# Substitutions in a nanobody modelled against a RelE-family toxin

The target was a Bacteroidales RelE-family toxin from a toxin-antitoxin system, possibly one domain of the protein. Its site comprised a strand near the N-terminus and the neighbouring helices. All structures and binding outcomes were computational estimates, and none was measured.

Target sequence: MPTLQLTILEEARNFLESLPGQARKKMLHNIWRVTEGEKNSELFKKLEGSEIWEFRAMSGGMAYRLLSFWDKEERSLVVATHGFTKKAQKTPKKEIVRAEAIMRWYYEQKSKNQ

Starting nanobody: QVQLQESGGGLVQAGGSLRLSCAASGRPPSVIIMGWFRQAPGKEREFVAAIDWIERTTKYVDSVKGRFTISRDNSKNTVYLEMNSLKPEDTAVYYCGATTNILGLDRFRGRVDYWGQGTQVTVSS

Folding the sequences together gives this model.
């Protein structure tokens, strides 16, 4: 079974580095479960009305989200844009808009590096 | 695609020091995890050192611990390998390797996506 791969952009890296160690380990473990084929909307789900997906983790009573998108040009590649600590029940629209802007930037940069 | 260019190899006396550099170009927008490998004649390429900035750790093969230091410049496009107290056993072609796969958190123990051409290090007694 082809393994899903996750790559990250700089802002997603900064988020992961900023997390408490247990939260970072939990998020990375949940990502690993998804890459191994676990289909579980509590770990990874598509956000309504968008091409943006979110990885999900709970640690120390806090909900963390890492937003991402599937690279349309690479088989089984997910690209993480940035993350945030979730304070409301729904992912804020501003975070989805931000992820979409980062996604557009990503494709622009890929075309320049061809 | 990422291109990796090693430099800094050469001939050095046992006990000496050498600094290798690896510069990445053609870089995708993704974060790149970089590290060092080496291959002596007739042997398989072996892991030497990697830096995992996400977990803020460095990893080394046991035979070089305390003698080699991996570091990265502020741009994150270049990694260095400071090699001290060199031994004839360190003689090898040293390769820079890179991956964009975050789950290679054990620093190239999984998959290496890009290789440099290598730089020869020869340690004479």
């Amino acid at each position: 079974m082809p393994t899903l791969q996750l790559t990250i952009l700089e802002e997603a890296r900064n988020f992961l580095e900023s997390l408490p160690g247990q939260a970072r380990k939990k998020m990375l473990h949940n990502i690993w479960r998804v890459t191994e084929g676990e289909k579980n909307s509590e770990l990874f789900k598509k956000l309504e009305g968008s091409e943006i997906w979110e990885f999900r983790a709970m640690s120390g009573g806090m909900a963390y989200r890492l937003l991402s998108f599937w690279d349309k040009e690479e088989r089984s590649l997910v690209v993480a844009t940035h993350g945030f600590t979730k304070k409301a029940q729904k992912t804020p629209k501003k975070e989805i808009v931000r992820a979409e802007a980062i996604m557009r930037w990503y494709y622009e940069q890929k075309s320049k590096n061809q | 695609q990422v291109q990796l260019q090693e430099s800094g190899g050469g001939l050095v006396q046992a006990g000496g020091s050498l600094r290798l550099s690896c510069a990445a170009s053609g870089r995708p927008p993704s974060v790149i995890i970089m590290g060092w490998f080496r291959q002596a004649p007739g042997k398989e390429r072996e892991f030497v050192a990697a830096i995992d900035w996400i977990e803020r750790t460095t990893k080394y093969v046991d035979s070089v611990k305390g003698r080699f230091t991996i570091s990265r410049d502020n741009s994150k496009n270049t990694v260095y390998l400071e090699m001290n107290s060199l031994k004839p056993e360190d003689t090898a072609v040293y390769y820079c390797g890179a991956t964009t796969n975050i789950l290679g958190l054990d620093r190239f123990r999984g998959r290496v996506d890009y290789w440099g051409q290598g730089t020869q290090v020869t340690v004479s007694s």

Residues were numbered sequentially along each chain, without an antibody numbering scheme. Substitutions were made in the binder, and each mutant was compared with its parent, the best design up to that point.

## R56Y and I102F

R56 in CDR2 grazed target E17, and I102 in CDR3 packed against target I8. Making both aromatic was predicted to reduce binding. No reliable pose emerged, so added bulk was only a possible cause.

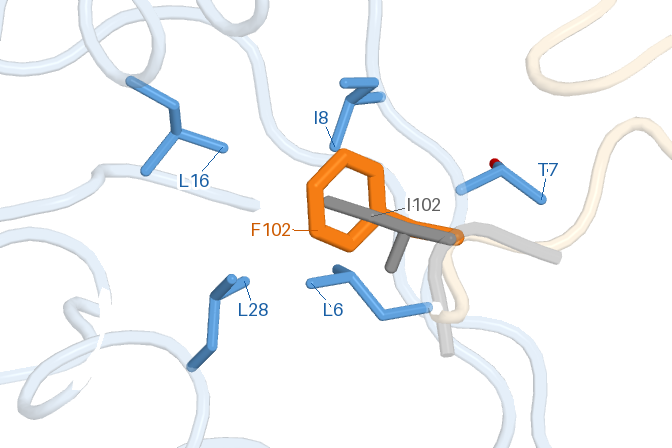
I102F overlaid on the parent pose near target L6, I8 and L28, with the old side chain gray, the new one orange and target residues blue. Each close-up shows one of several predicted models, with close polar atoms joined by dashes; some don't hold up in repeat predictions, and the text doesn't count them.

## S30Y and R111Y

S30 in CDR1 lightly touched target T7, I8, L9 and Y106, while R111 in CDR3 brushed target Q5. Evaluated computationally, the two tyrosines hurt binding. The binder could not be placed confidently, leaving the cause unresolved.

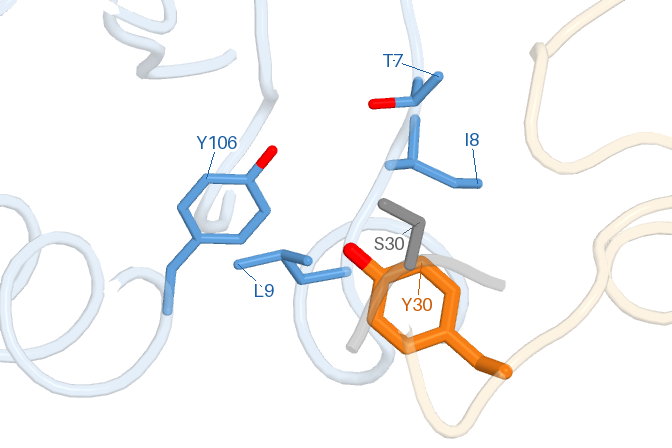
S30Y overlaid on the parent pose near target T7, I8, L9 and Y106.

## R27N and S30L

R27 in CDR1 made a backbone hydrogen bond to target N113, and S30 lay at the strand's edge. The computed outcome was negative, again without a dependable pose. Leucine, like tyrosine, may have been too large for position 30.

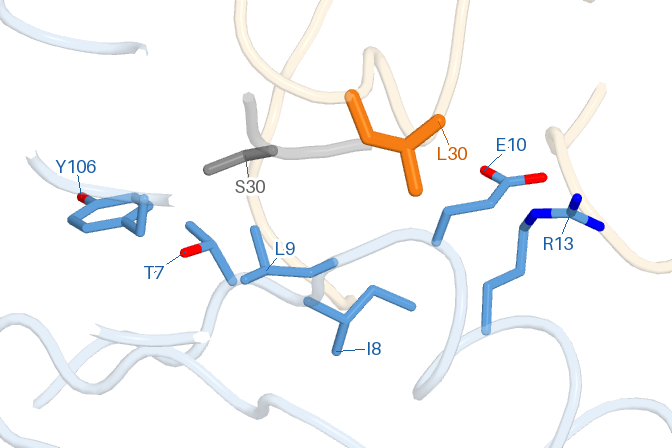
S30L overlaid on the parent pose near target I8, L9 and R13.

## W53V and I54N

In CDR2, W53 packed against target I8, R13 and E17, and I54 skimmed target I8, L16, E17 and R24. For this mutant, predicted binding was lower and the pose uncertain. Together the substitutions removed much nonpolar surface, which may have mattered.

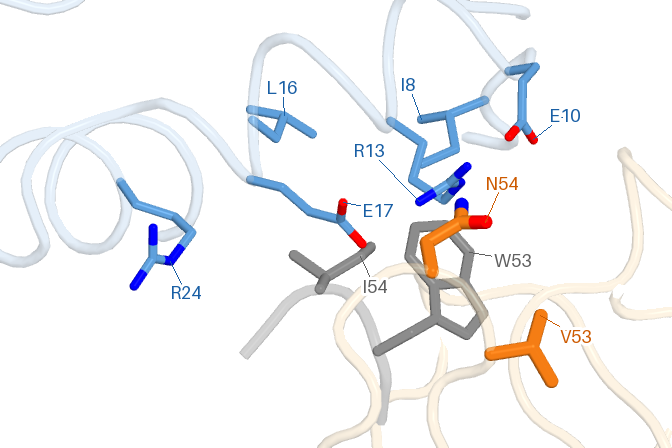
W53V and I54N overlaid on the parent pose near target I8, R13, L16 and E17.

## P28S, V31F and I102V

P28 in CDR1 grazed target N113. V31 paired its backbone with target I8 and rested on I8 and R13, while I102 also met I8. The substitutions brought a predicted loss of binding, with no credible pose to show which was responsible.

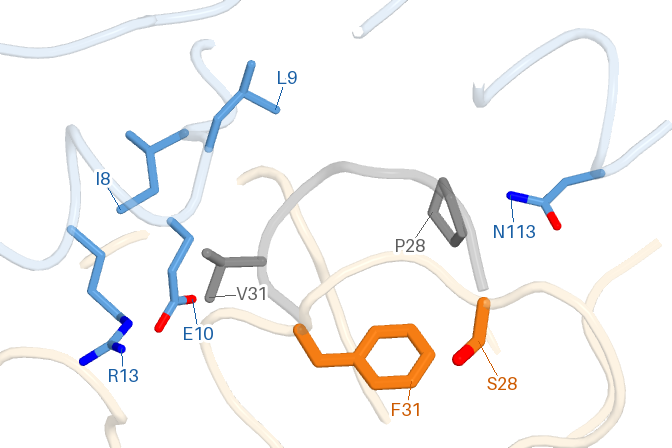
V31F and P28S overlaid on the parent pose near target I8, R13 and N113.

## P29L and G104P

P29 in CDR1 packed against target W105, Y106, Q109 and K110, whereas G104 in CDR3 had no steady contact. The pair helped modelled binding, and this mutant became the parent.

The pose shifted. P104 packed on target W32, L29 only brushed target T7, I8 and Y106, and binder P28 took over contact with W105 and Y106. The backbone pairing with I8 passed from binder V31 to S30. Proline may have stiffened CDR3 while offering its ring to the tryptophan, although neither substitution was tested alone.

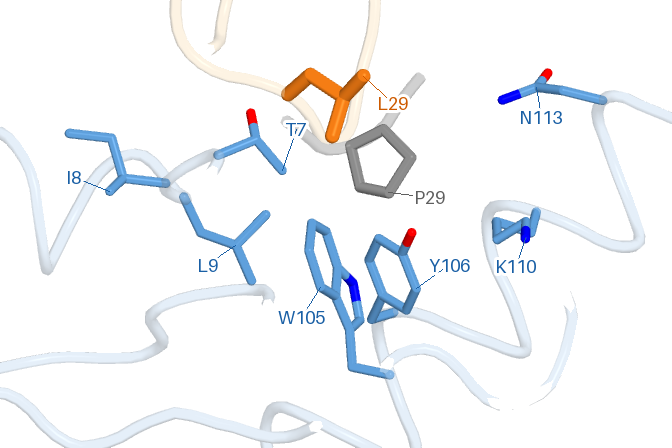
P29L near target T7, I8, W105 and Y106.

## P104A and R111K

P104 lay against target W32, and R111 now lay against target P2. Relative to the new parent, the computed outcome was strongly negative, with no reliable pose. Loss of the proline's ring and rigidity was one plausible cause.

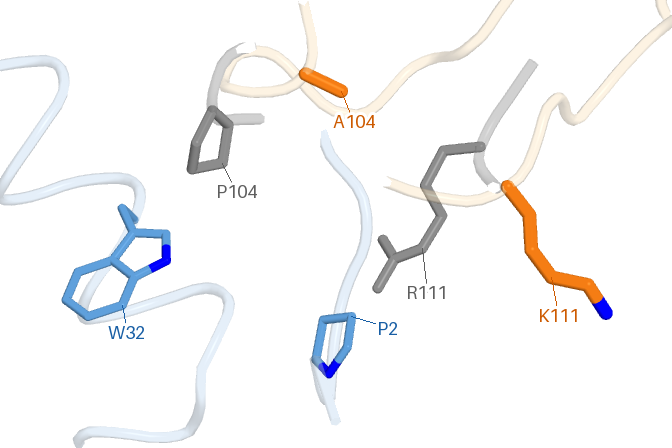
R111K and P104A near target P2 and W32.

## L29S and L103V

L29 made slight contact with target T7, I8 and Y106, as did L103 in CDR3 with target W32. Predicted binding was about steady, and the parent was retained. S29 formed a backbone hydrogen bond to target R13 and V103 packed on W32, but binder R27 and P28 lost their contacts with the target's C-terminal region. Gains and losses may have cancelled.

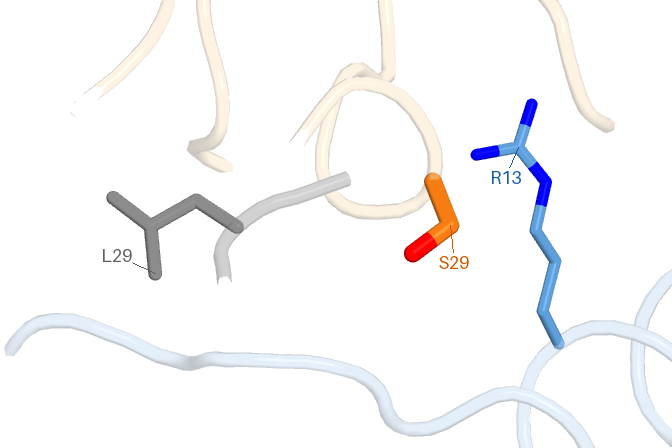
L29S near target R13, with the parent overlaid on the new pose.

## R27L, I102T and P104H

R27 hydrogen-bonded to target N113, and P104 sat on target W32. I102 paired its backbone with target L6 and nestled among target L6, I8, L28 and I31. The substitutions caused a large predicted loss, and no pose was trustworthy. Polar threonine probably suited that hydrophobic patch poorly, and the proline was also gone.

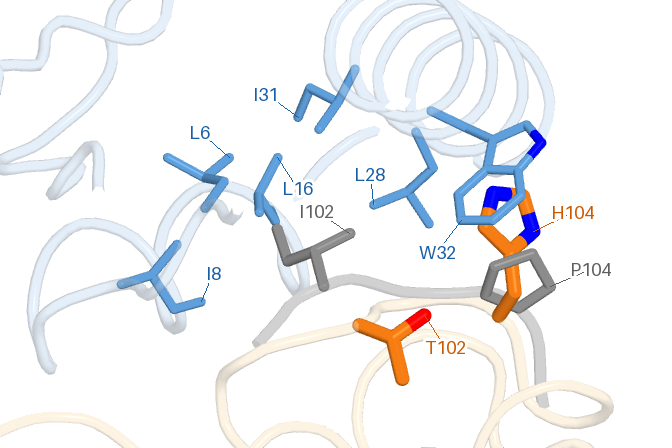
I102T and P104H overlaid on the parent pose near target L6, L28, I31 and W32.

## L29S and W53L

L29 touched the target only lightly, while W53 packed against target R13. The pair greatly helped modelled binding, and both substitutions were carried forward.

S29 again bonded through the backbone to R13, the C-terminal contacts of binder R27 and P28 again disappeared, and L53 merely grazed target R13 and E17. Because L29S had been neutral alongside L103V, the difference lay in its partner substitution. Removing the tryptophan may have let the loops settle around R13, but the contacts did not explain the size of the gain.

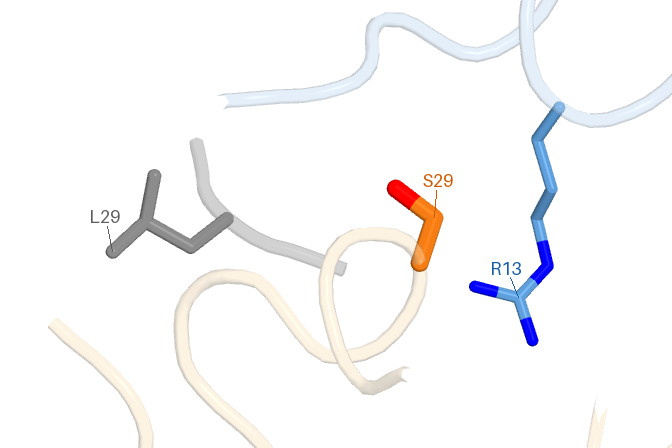
L29S near target R13, with the parent overlaid on the new pose.

## I54V, L103R and R111S

I54 now packed against target L16, E17, R24 and L28. L103 brushed target W32, and R111 formed a salt bridge with target E36. The computed outcome was sharply negative, without a confident pose. Serine could not keep that salt bridge, and valine would probably have covered less of the helices.

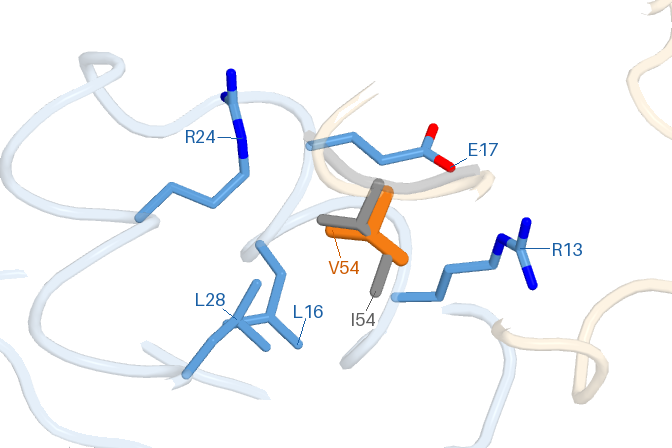
I54V near target L16, E17, R24 and L28.

## S30T and L53I

S30 lightly touched target I8 and R13, and L53 skimmed target R13 and E17. For these conservative substitutions, predicted binding was much lower. T30 added a slight contact with target T7, and binder R107 left target W32, but little else changed. Branching close to the backbone may have strained the loops; the contacts offered no clear explanation.

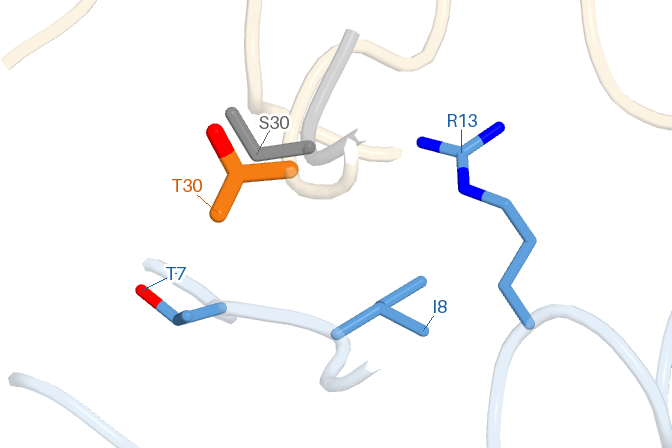
S30T near target T7, I8 and R13.

## E55D, R107L and R111M

E55 in CDR2 packed against target R24 and L28 and formed a salt bridge with R24. R107 in CDR3 rested on target W32, and R111 paired with target E36. The substitutions produced a large predicted loss and no dependable pose. Both salt bridges were probably at stake, since aspartate has a shorter reach and methionine no charge.

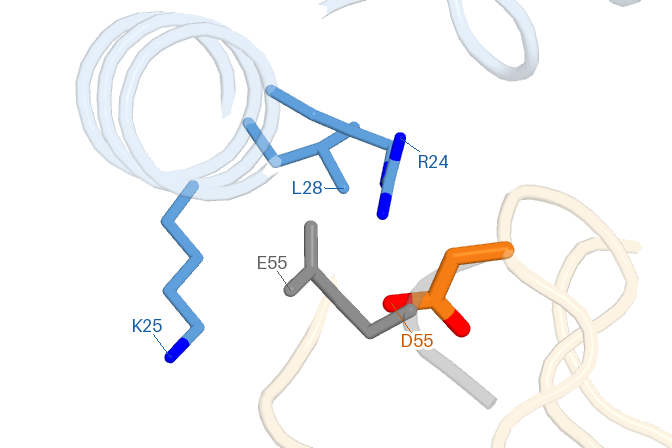
E55D near target R24, K25 and L28.

## S29D and L103V

S29 made its backbone hydrogen bond to target R13, and L103 grazed target W32. The pair hurt modelled binding. D29 kept the bond and V103 packed on W32, but binder I54 lost contact with target E17. Aspartate gained no salt bridge with R13, and nearby target E10 may have disfavored its charge.

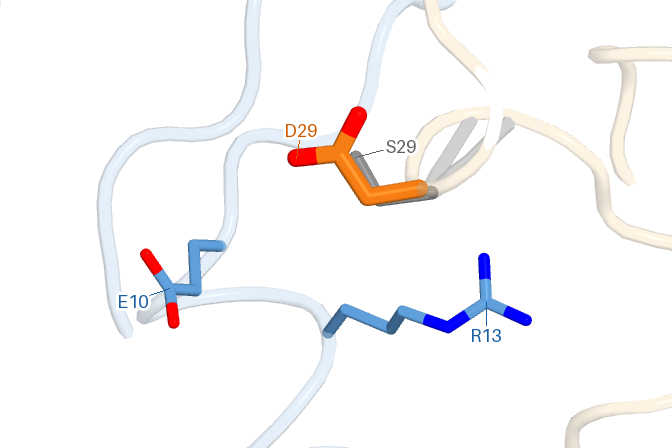
S29D near target E10 and R13.

## L103M, R107K and D113Q

L103 brushed target W32, R107 packed against it, and D113 in CDR3 had no steady contact. The computed outcome was strongly positive, and this mutant became the parent.

M103 and K107 both packed on W32, and Q113 lightly touched target Q5. Binder S30 hydrogen-bonded to the backbone of target I8, while binder I32 replaced I102 against that residue. Binder I54 also reached target R13. Flexible methionine may have fitted the tryptophan's ring well, but V103 had also packed there without a net gain, and no single substitution could be credited.

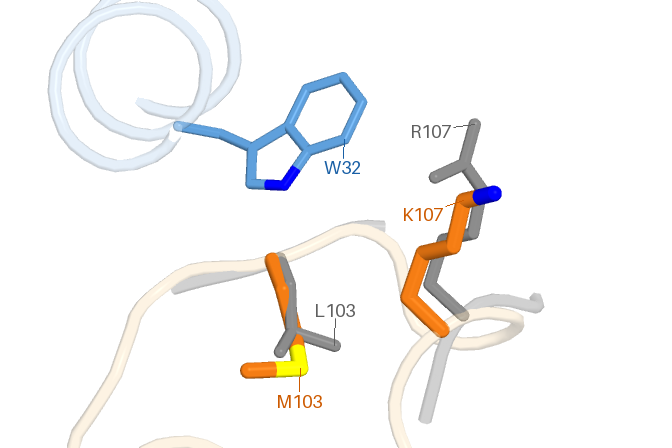
R107K and L103M near target W32.

## P28Y and I102Y

P28 grazed target R13, and I102 packed against target L6, L28 and I31. With both tyrosines, predicted binding was far lower. Y28 gained contacts with target Y106, Q109 and K110, but Y102 retained only L28. The hydrogen bonds from binder S29 and S30 were lost. The larger rings probably displaced the binder from the strand.

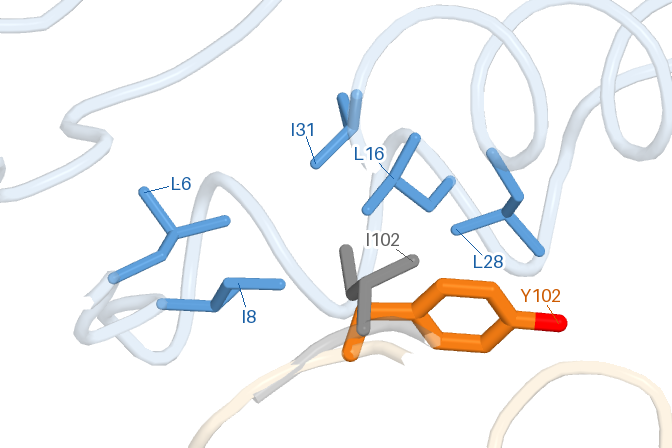
I102Y near target L6, I8, L28 and I31.

## S30Y and N101H

S30 hydrogen-bonded to the backbone of target I8, and N101 in CDR3 bonded to target Q5 and the backbone of target L6. The substitutions led to a predicted loss of binding. Y30 packed on target T7 and H101 on target P2 and Q5, while binder I32 and I54 lost contacts. Ring packing apparently compensated poorly for the missing hydrogen bonds.

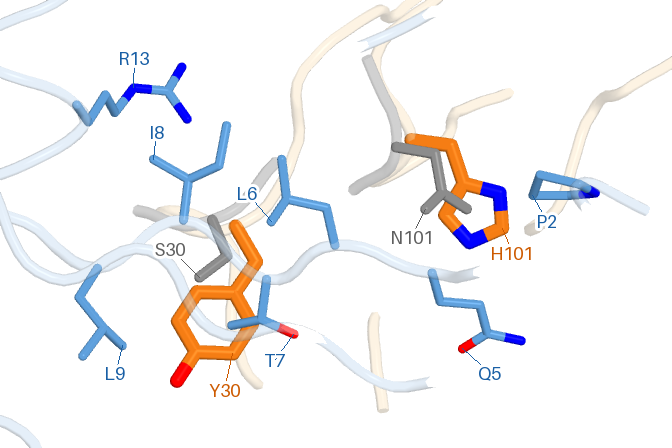
S30Y and N101H near target P2, Q5, L6, T7 and I8.

## The resulting design

The best design was the L103M, R107K and D113Q mutant, which also carried P29S, W53L and G104P relative to the start. Its interface was modelled confidently, and its predicted binding was far better than that of the starting nanobody.

Final nanobody: QVQLQESGGGLVQAGGSLRLSCAASGRPSSVIIMGWFRQAPGKEREFVAAIDLIERTTKYVDSVKGRFTISRDNSKNTVYLEMNSLKPEDTAVYYCGATTNIMPLDKFRGRVQYWGQGTQVTVSS

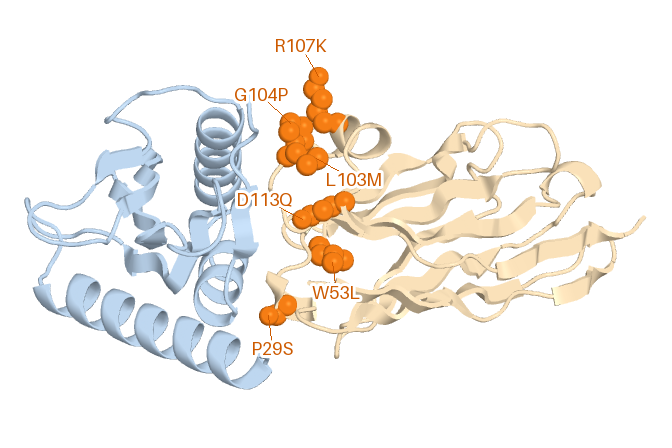
The final complex, with the target pale blue, the binder pale orange and side chains differing from the start as orange spheres.

## What the predictions favored

The predictions favored small polar residues along the target strand, with binder S30, T100 and N101 bonding to the backbone of target I8 and L6. Binder S29 and V31 added backbone bonds to target R13. Aliphatic side chains suited the nonpolar surfaces: binder I102 met target L6, L28 and I31, binder I32 met target I8, and binder I54 lay across the helices. Binder M103, P104 and K107 packed around target W32. Long, oppositely charged side chains completed the interface, pairing binder E55 with target R24 and K25, and binder R111 with target E36.

Changes to avoid included larger or branched residues at binder position 30, any tested replacement of I102, loss of P104, and shortening or neutralizing the salt-bridging side chains. Every mutant that introduced an aromatic ring was predicted to bind less well. Because substitutions were always tested together, these preferences remained inferences.